# A helical minibinder against a Bacillota aspartate kinase

A tyrosine on a β-strand is the only aromatic residue in this site on aspartate kinase from Bacillota. The rest of the surface comes from the two ends of the target chain, another strand and a short stretch of polar helix. The starting binder was a helical miniprotein of 66 residues.

Target sequence: MNLEPVITTVNDITLVTLQNCPSEFSFIADLFQKISDCGVNVDMISLAPTQGAFTSISFTISDNDLDKILSFTSNLRDTSNIKTIVSSGNCKISVYDQKMKETPGVAAKVFDAAAKIDTDIRLITTSEVDISLLITAADFDQTLHEIEKVMHITK

Starting binder sequence: SEAAARAAALKKLDEVLTELEGRPFSKKELEDVRGWLIALRERFKNNPKVTGMINIVMAAVNKQAQ

The predicted pose of the binder on its target:
């Protein structure tokens, strides 16, 4: 059965990046428990490989949820050497394609499409069947168009 | 255009439903269709005609999975 790729988009996404985090995973587990305790759903998560005692963590939330974690992030900034960077108004483009399980190179085609227009890719997450790119609102229309072209989506 | 995307989705959903009604699907095929329907539901979440058709196809998938 030939099921066509599906491209989904989400707007109004805040990227939170925490630099100089302790590399111990217990810190990371506690961090996301506290965010969950604020009633906030986290979507994309990225963890940089450790560089000695420290690492960098990025995650996304809805723009509408930023106010729910502000006291938490402010406290973190005030009581530690952790640098907090917040960027709101981003967009996510997600490509679902079950052929990815059996066919190498689907992710590469998507990345090549974004590279063609020098898209500022802020975060990438993947699964066996899904590729998600977090990008700026400024890059959204052109990047979406190029990805639709390489995935042969009727627009 | 969004209209063209909607029309293509409805056409494919009808094709999949017709095939589901005409033959048994393997476990892998049912899993692939279910994942595809979930992705389509997100893509067209604000379109009741498409989400309605998705629900019909999902029901056909679930019937075969019994």
């Amino acid at each position: 059965m030939n099921l066509e790729p599906v491209i989904t988009t989400v707007n109004d996404i805040t990227l939170v990046t925490l630099q100089n985090c302790p590399s111990e995973f217990s810190f990371i587990a506690d961090l996301f428990q506290k965010i969950s305790d604020c009633g906030v759903n986290v979507d994309m998560i990225s963890l940089a490989p450790t560089q000695g005692a420290f690492t960098s963590i990025s995650f996304t939330i809805s723009d509408n949820d930023l106010d729910k974690i502000l006291s938490f992030t402010s406290n973190l900034r005030d009581t530690s050497n952790i640098k907090t960077i917040v960027s709101s108004g981003n967009c996510k483009i997600s490509v679902y394609d079950q052929k990815m399980k059996e066919t190498p190179g689907v992710a590469a085609k998507v990345f090549d499409a974004a590279a063609k227009i020098d898209t500022d890719i802020r975060l990438i997450t993947t699964s066996e069947v899904d590729i998600s790119l977090l990008i700026t609102a400024a890059d959204f229309d052109q990047t979406l168009h190029e990805i639709e072209k390489v995935m042969h989506i009727t627009k | 255009s969004e209209a063209a995307a909607r029309a293509a989705a409805l056409k494919k959903l009808d094709e999949v439903l017709t095939e589901l009604e005409g033959r048994p699907f393997s476990k892998k095929e049912l899993e692939d269709v279910r994942g595809w329907l979930i992705a389509l539901r997100e893509r067209f979440k604000n379109n009741p005609k498409v989400t309605g058709m998705i629900n019909i196809v999902m029901a056909a998938v679930n019937k075969q999975a019994q």

All structures and binding outcomes here are predictions, with no affinity measurements behind them.

In the starting model, binder helix 2 ran across the site. Its W36 lay against target L3 and made hydrogen bonds involving the backbone with target E4 and Y96. Further along, binder A39, L40 and R43 gathered around target V6, while at the other end K28 and D32 formed salt bridges with target E102 and K101, respectively. Binder helix 1 and its flanking loops met the target's two termini.

Each round introduced mutations into the parent sequence, meaning the best binder up to that point.

## The rim of the site and the strand at target V6

Round 1 tried A4D+R23Q+D32T, which the model found far less likely to bind, and the parent sequence stayed. Binder D32 had rested on target Q98 and paired with K101, whereas A4 and R23 only grazed the target's termini. Threonine is uncharged and a poorer helix former than many residues, so D32T was a reasonable suspect. The variant had no reliable placement on the target, however, and the three effects could not be separated.

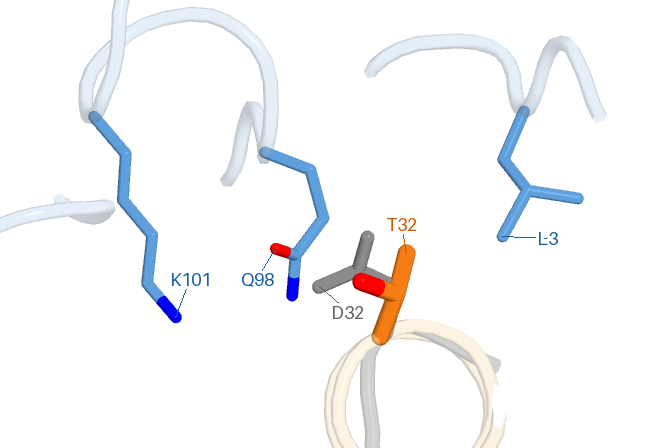
Binder D32T beside target L3, Q98 and K101, with the old side chain in gray, the new one in orange and the target's residues in blue. In every panel, a dashed line is a polar contact in that particular model; the text counts only contacts that most of the models share.

V16K+E19V+R43K, in round 2, also made binding far less likely by the model and was dropped. In the parent, binder V16 sat at the edge of target M1 and L3, E19 lay against M1, and R43 leaned on target V6. No trustworthy complex emerged for the variant. A lysine charge beside two greasy target side chains may have been costly, though either companion mutation could have contributed.

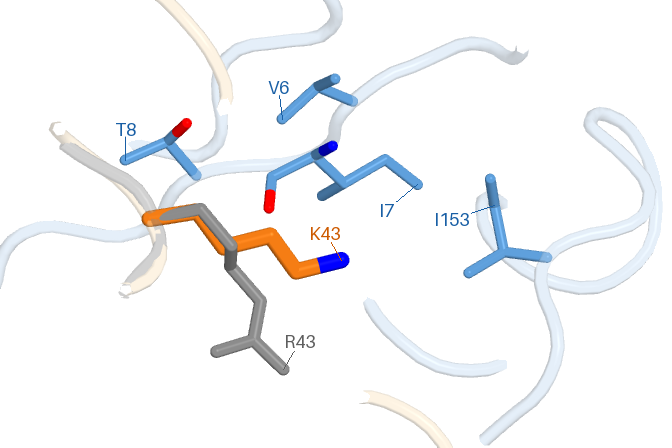
Binder R43K near target V6, I7, T8 and I153, with the variant superimposed on the parent's pose.

Round 3 paired S1N+A39I, and the predicted likelihood of binding fell steeply, so neither was kept. Binder S1 had made a main-chain hydrogen bond with target K155, and the methyl group of A39 had fitted against target V6 and Y96. The model could not place the variant with confidence. A main-chain bond can in principle survive a change of side chain, which made crowding by isoleucine the simpler, though unproven, explanation.

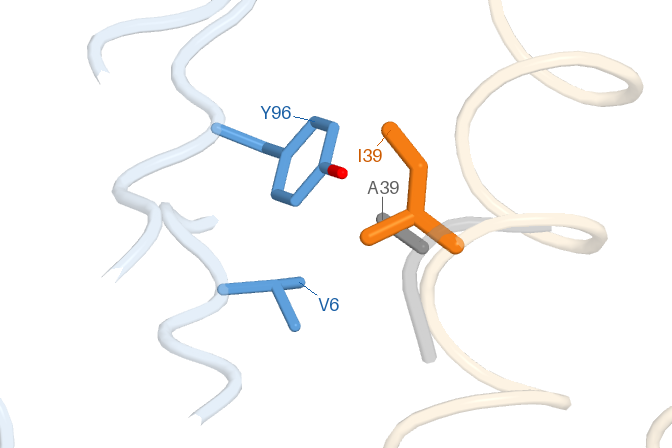
Binder A39I with target V6 and Y96.

## Around target M1 and L3, and across to E102

Round 4 made the single mutation E19D, leaving the design about as likely to bind, by the model, and the parent sequence unchanged. The shorter aspartate lost glutamate's steady contact with target M1. Meanwhile binder V33 came against M1, and binder R43 lay near the like charge of target K155. The contact from position 19 seemed dispensable, perhaps because the methionine could find another partner.

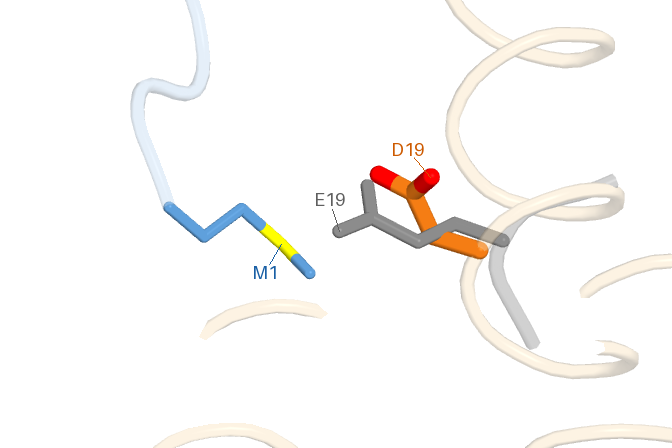
Binder E19D next to target M1.

With V16I+L40M in round 5, the model judged the binder more likely to bind, and this became the parent sequence. Binder I16 still only brushed target M1 and L3, and M40 covered target V6 as leucine had. Elsewhere, binder W36 gained contact with V6, while K12 eased away from target L3 and E19 from M1. Both mutations kept the surface hydrophobic while reshaping it, which may have improved the fit, but the contacts did not show which one mattered.

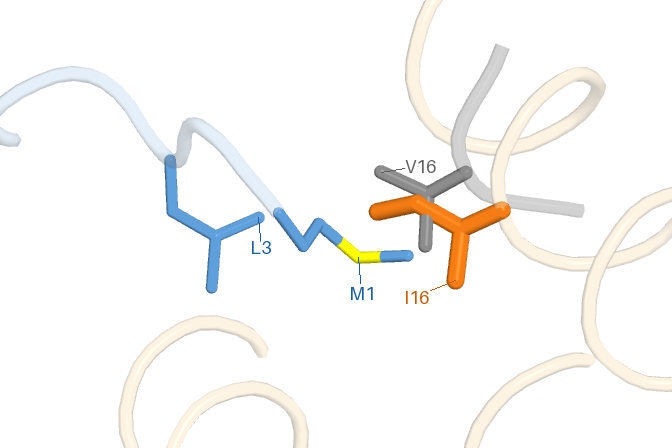
Binder V16I alongside target M1 and L3.

Round 6 reversed a charge with K28E. The modelled chance of binding hardly moved, and the mutation was not adopted. In this parent, binder K28 was only just in reach of target E102, so there was little of the initial salt bridge to lose. Glutamate put a negative charge near E102 without evident cost, as might be expected where flexible side chains can turn toward water.

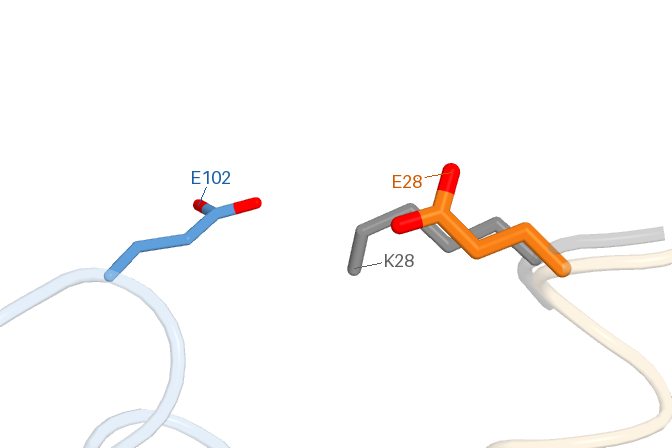
Binder K28E opposite target E102.

V33I followed in round 7 and was neither more nor less likely to bind, by the model, so valine stayed. Binder V33 had skimmed target M1 and L3. Isoleucine skimmed only L3, and binder E19 settled back against M1. The added carbon apparently found no cavity worth filling.

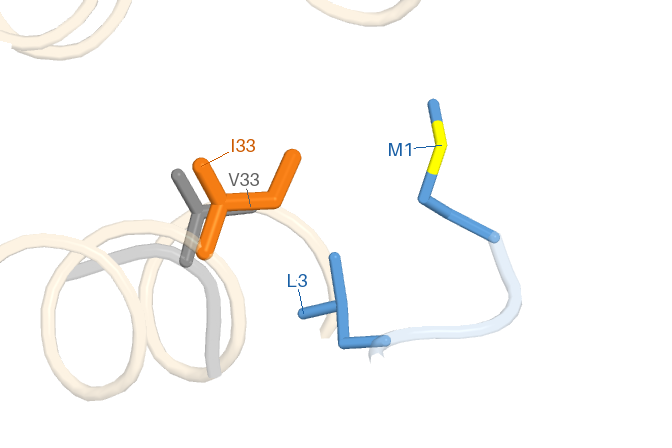
Binder V33I with target M1 and L3.

Round 8 combined A4Y+I16M, giving a design that the model rated less likely to bind and that was set aside. Binder position 4 exchanged a glancing contact with target K155 for one with T154. M16 packed against target M1, as did binder E29, but K12 lost its hydrogen bond to the backbone of target N2 and W36 came off target V6. Binder R43 also drew near the positive charge of K155. Closer packing on M1 may not have repaid these changes, although neither mutation was tested alone.

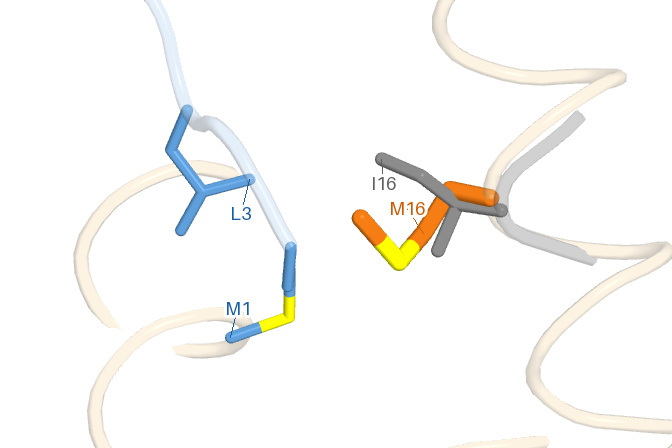
Binder I16M beside target M1 and L3.

## The target's N-terminal backbone and the surface around Y96

In round 9, K12Y alone lowered the predicted likelihood of binding, and lysine was retained. Binder K12 had hydrogen-bonded to the backbone of target N2. Tyrosine bonded to the backbones of both N2 and E4 and lay against L3 and E4, while binder E19 regained target M1. These richer contacts did not explain the result, though the bulky ring may have been awkward to accommodate against the target loop.

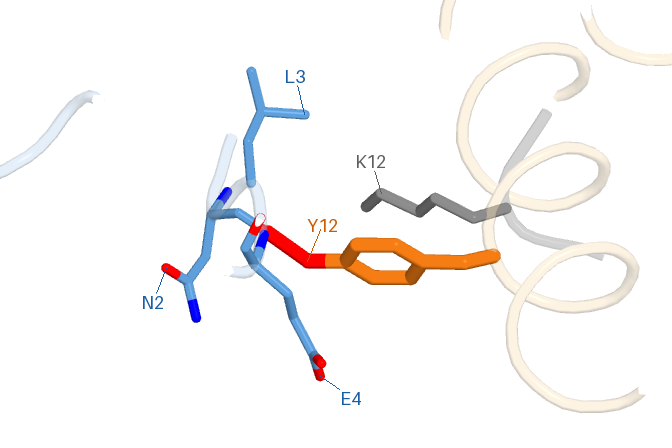
Binder K12Y against target N2, L3 and E4.

Round 10 tested A39P, and by the model this binder was far less likely to bind. It was discarded. Alanine had nestled against target V6 and Y96, whereas the proline variant had no dependable binding pose. Proline lacks the amide hydrogen needed within a helix, so it probably distorted helix 2 just one turn from binder W36.

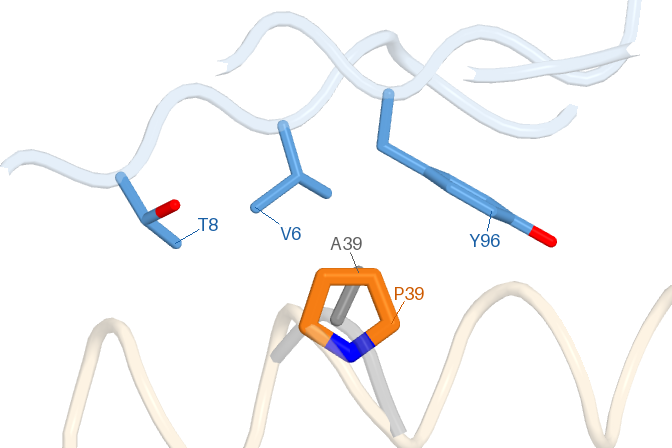
Binder A39P near target V6, T8 and Y96.

For K12E+D32P, in round 11, modelled binding was again much less likely, and the parent sequence stood. Binder K12 had bonded to the backbone of target N2, and D32 had combined a hydrogen bond and packing at target Q98 with its salt bridge to K101. The variant could not be placed reliably. Both mutations had plausible costs: a charged glutamate cannot donate a hydrogen bond to a backbone carbonyl, and proline would remove the charge at position 32 while straining the helix.

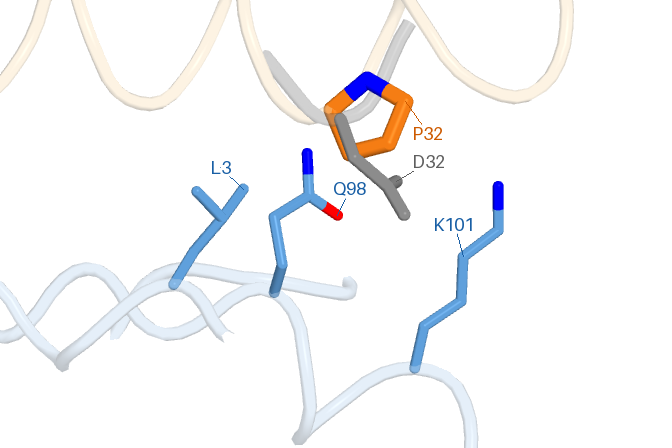
Binder D32P with target L3, Q98 and K101.

Round 12 brought in G35L+W36Y+A39P, which sharply reduced the computed likelihood of binding and went no further. Binder G35 had been just within reach of target Y96, W36 had spanned L3, V6 and Y96, and A39 had touched the latter two. No convincing pose remained. Since A39P had been enough to cause such a loss alone, this round said little about the leucine or the tyrosine.

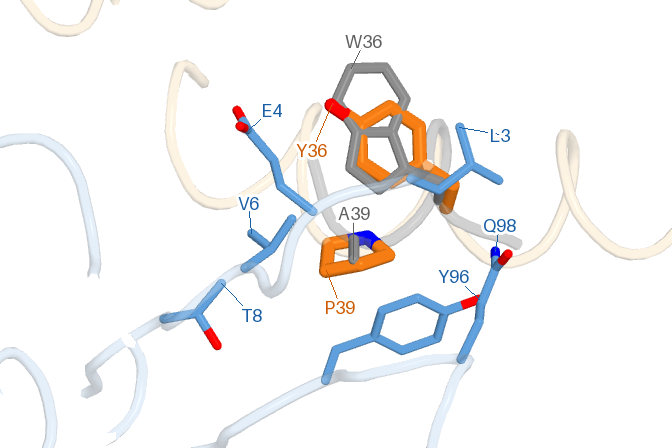
Binder W36Y+A39P among target L3, E4, V6, T8, Y96 and Q98.

The mutations of round 13 were K12M+E19R+A39S. The model put this variant far below the parent in likelihood of binding, and none was carried on. With no settled pose, only the old contacts offered clues. Methionine could not replace the side-chain hydrogen bond from binder K12 to target N2, and serine would bring a hydroxyl to the nonpolar contact with target V6 and Y96. Binder E19 had only grazed target M1, but its charge reversal could not be ruled out either.

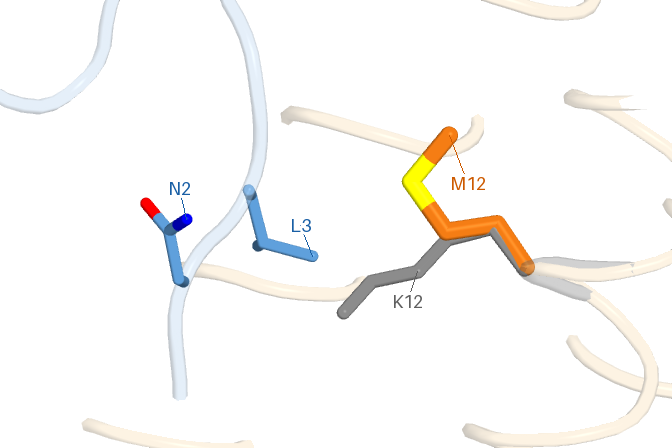
Binder K12M near target N2 and L3, with the variant overlaid on the parent's pose.

Round 14 tried S1T+W36F, which was far less likely to bind according to the model and was likewise rejected. The variant had no well-defined position on the target. Binder S1 had held target K155 through its main chain, while W36 had both packed broadly and hydrogen-bonded to the backbone of target E4. Phenylalanine is aromatic but smaller and lacks the indole NH, which could account for the loss, although S1T may have shared in it.

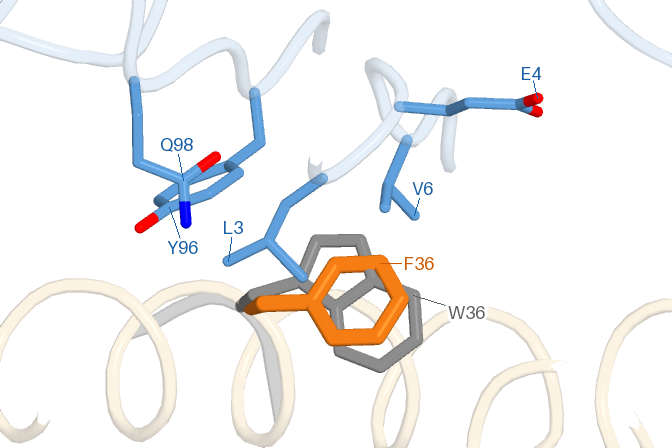
Binder W36F with target L3, E4, V6, Y96 and Q98, shown in the parent's pose.

Round 15 made the single mutation K12N. By the model, the binder became far more likely to bind, and it took over as the parent sequence. Where lysine had bonded to the backbone of target N2, asparagine bonded to those of N2 and E4 and packed against E4. Nearby, binder A8 closed onto target T154, I16 onto L3 and E19 onto M1, although W36 gave up target V6.

Tyrosine had reached the same backbone positions in round 9 and fared worse, so the hydrogen bonds alone were not the explanation. More plausibly, the short amide, which can both donate and accept, made them while letting the rest of helix 1 sit close to the target.

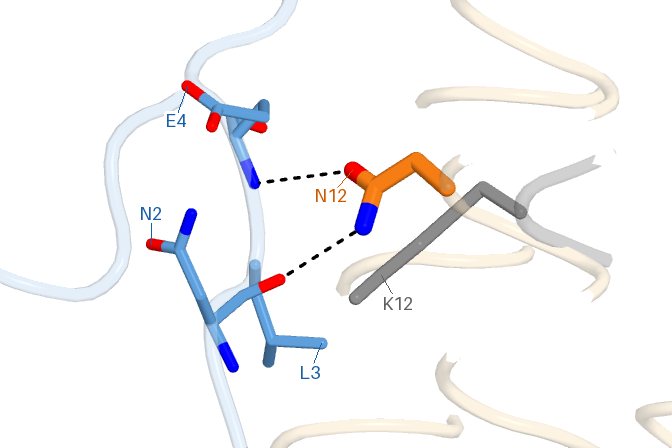
Binder K12N against target N2, L3 and E4.

A5Y+W36I+A39N, in round 16, left the design much less likely to bind in the model, and the new parent was retained. Binder A5 had been at the fringe of target T154, W36 had engaged L3, E4 and Y96, and A39 had lain against V6 and Y96. The variant gave no credible complex. Losing the indole while putting a larger, polar group at position 39 probably spoiled the middle of the interface, though the blame could not be divided.

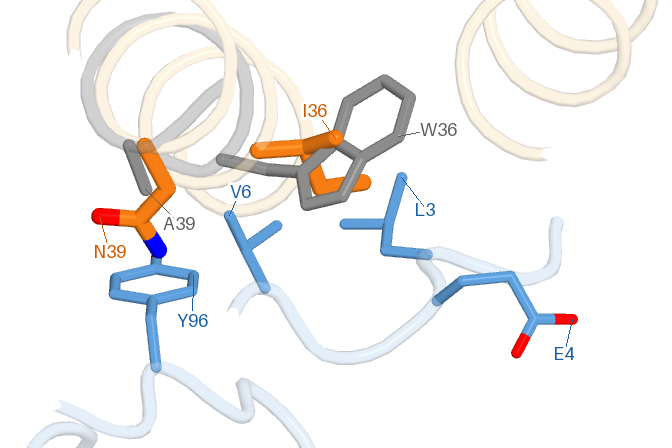
Binder W36I+A39N beside target L3, E4, V6 and Y96, with the variant superimposed on the parent's pose.

Round 17 joined E19L+W36M, and predicted binding became far less likely, so both were dropped. Binder E19 had rested on target M1, and W36 on target L3 and Y96. No reliable pose showed what replaced those contacts. Methionine offers neither a flat ring nor a side-chain donor for the backbone of target E4. The earlier tolerance of E19D pointed toward W36M as the cause, but leucine at position 19 was never tested alone.

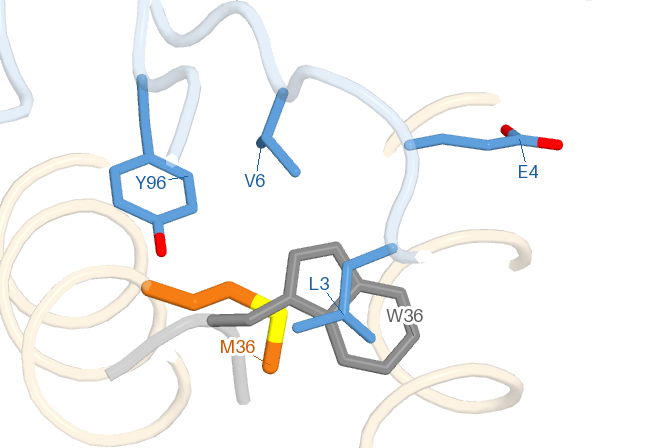
Binder W36M with target L3, E4, V6 and Y96.

## The target's C-terminus and the outer edges

In round 18, S1W+A4E+R23I was far less likely to bind, by the model, and the parent sequence was kept. Binder S1 had made its main-chain bond to target K155, A4 had lightly touched T154 and K155, and R23 had just reached target M1. The variant could not be positioned with any certainty. Such modest contacts did not readily explain so large a loss, a reminder that peripheral residues are not necessarily free to change.

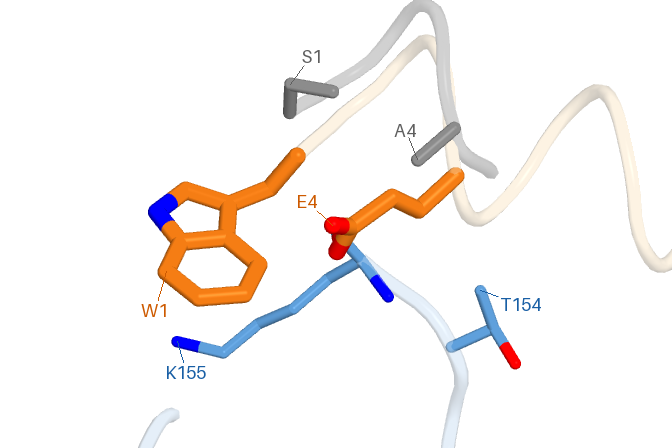
Binder S1W+A4E near target T154 and K155, with the variant overlaid on the parent's pose.

Round 19 introduced R6E+K28E+G52S, which the model found more likely to bind, and all three were carried forward. Binder positions 6, in helix 1, and 52, in helix 3, had no lasting contact with the target before or after. At position 28, a salt bridge with target E102 gave way to neighbouring negative charges, so the contacts did not account for the gain. K28E alone had been neutral in an earlier parent. Serine may have steadied helix 3, or glutamate may have suited the N-terminal end of helix 1, but neither idea was tested separately.

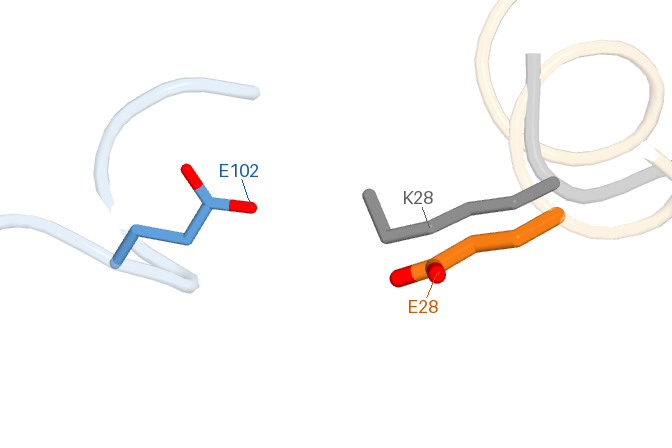
Binder K28E facing target E102.

## The whole interface

The best design came from round 19 and carried R6E+K12N+V16I+K28E+L40M+G52S. By the model, it was far more likely to bind than the starting sequence, and its interface was predicted with confidence.

Final binder sequence: SEAAAEAAALKNLDEILTELEGRPFSKEELEDVRGWLIAMRERFKNNPKVTSMINIVMAAVNKQAQ

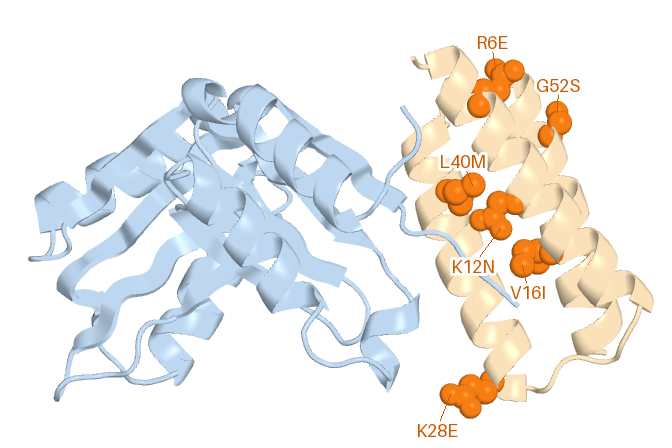
The whole final complex, with the target in pale blue, the binder in pale orange and the side chains that differ from the start as orange spheres.

The predictions favored a binder that hydrogen-bonded to the target's N-terminal backbone while covering the hydrophobic side chains around it. The clearest preference was for asparagine at binder position 12, a compact polar group reaching the backbone of target N2 and E4. Both lysine and tyrosine did less well there. On helix 2, the favored designs kept tryptophan at 36 against target L3, E4 and Y96, a small alanine at 39 against V6 and Y96, and aspartate at 32 beside Q98 and K101. Every variant that altered one of these three fared far worse, although only A39P was tried alone.

Around that centre, the model preferred hydrophobic I16 and M40, introduced as a pair, over target M1, L3 and V6. Binder E19, F25, E29 and V33 completed the surroundings of target M1, while S1 and A8 held the target's C-terminus. There was room for conservative changes at binder positions 19 and 33, and no apparent need for a salt bridge from position 28.

The predictions argued against proline in helix 2 and, less directly, against replacing the indole at 36, putting bulk or polarity at 39, or removing the acid at 32. They also gave no reward for extra contacts as such, since at position 12 the small amide did much better than a ring that touched more of the target.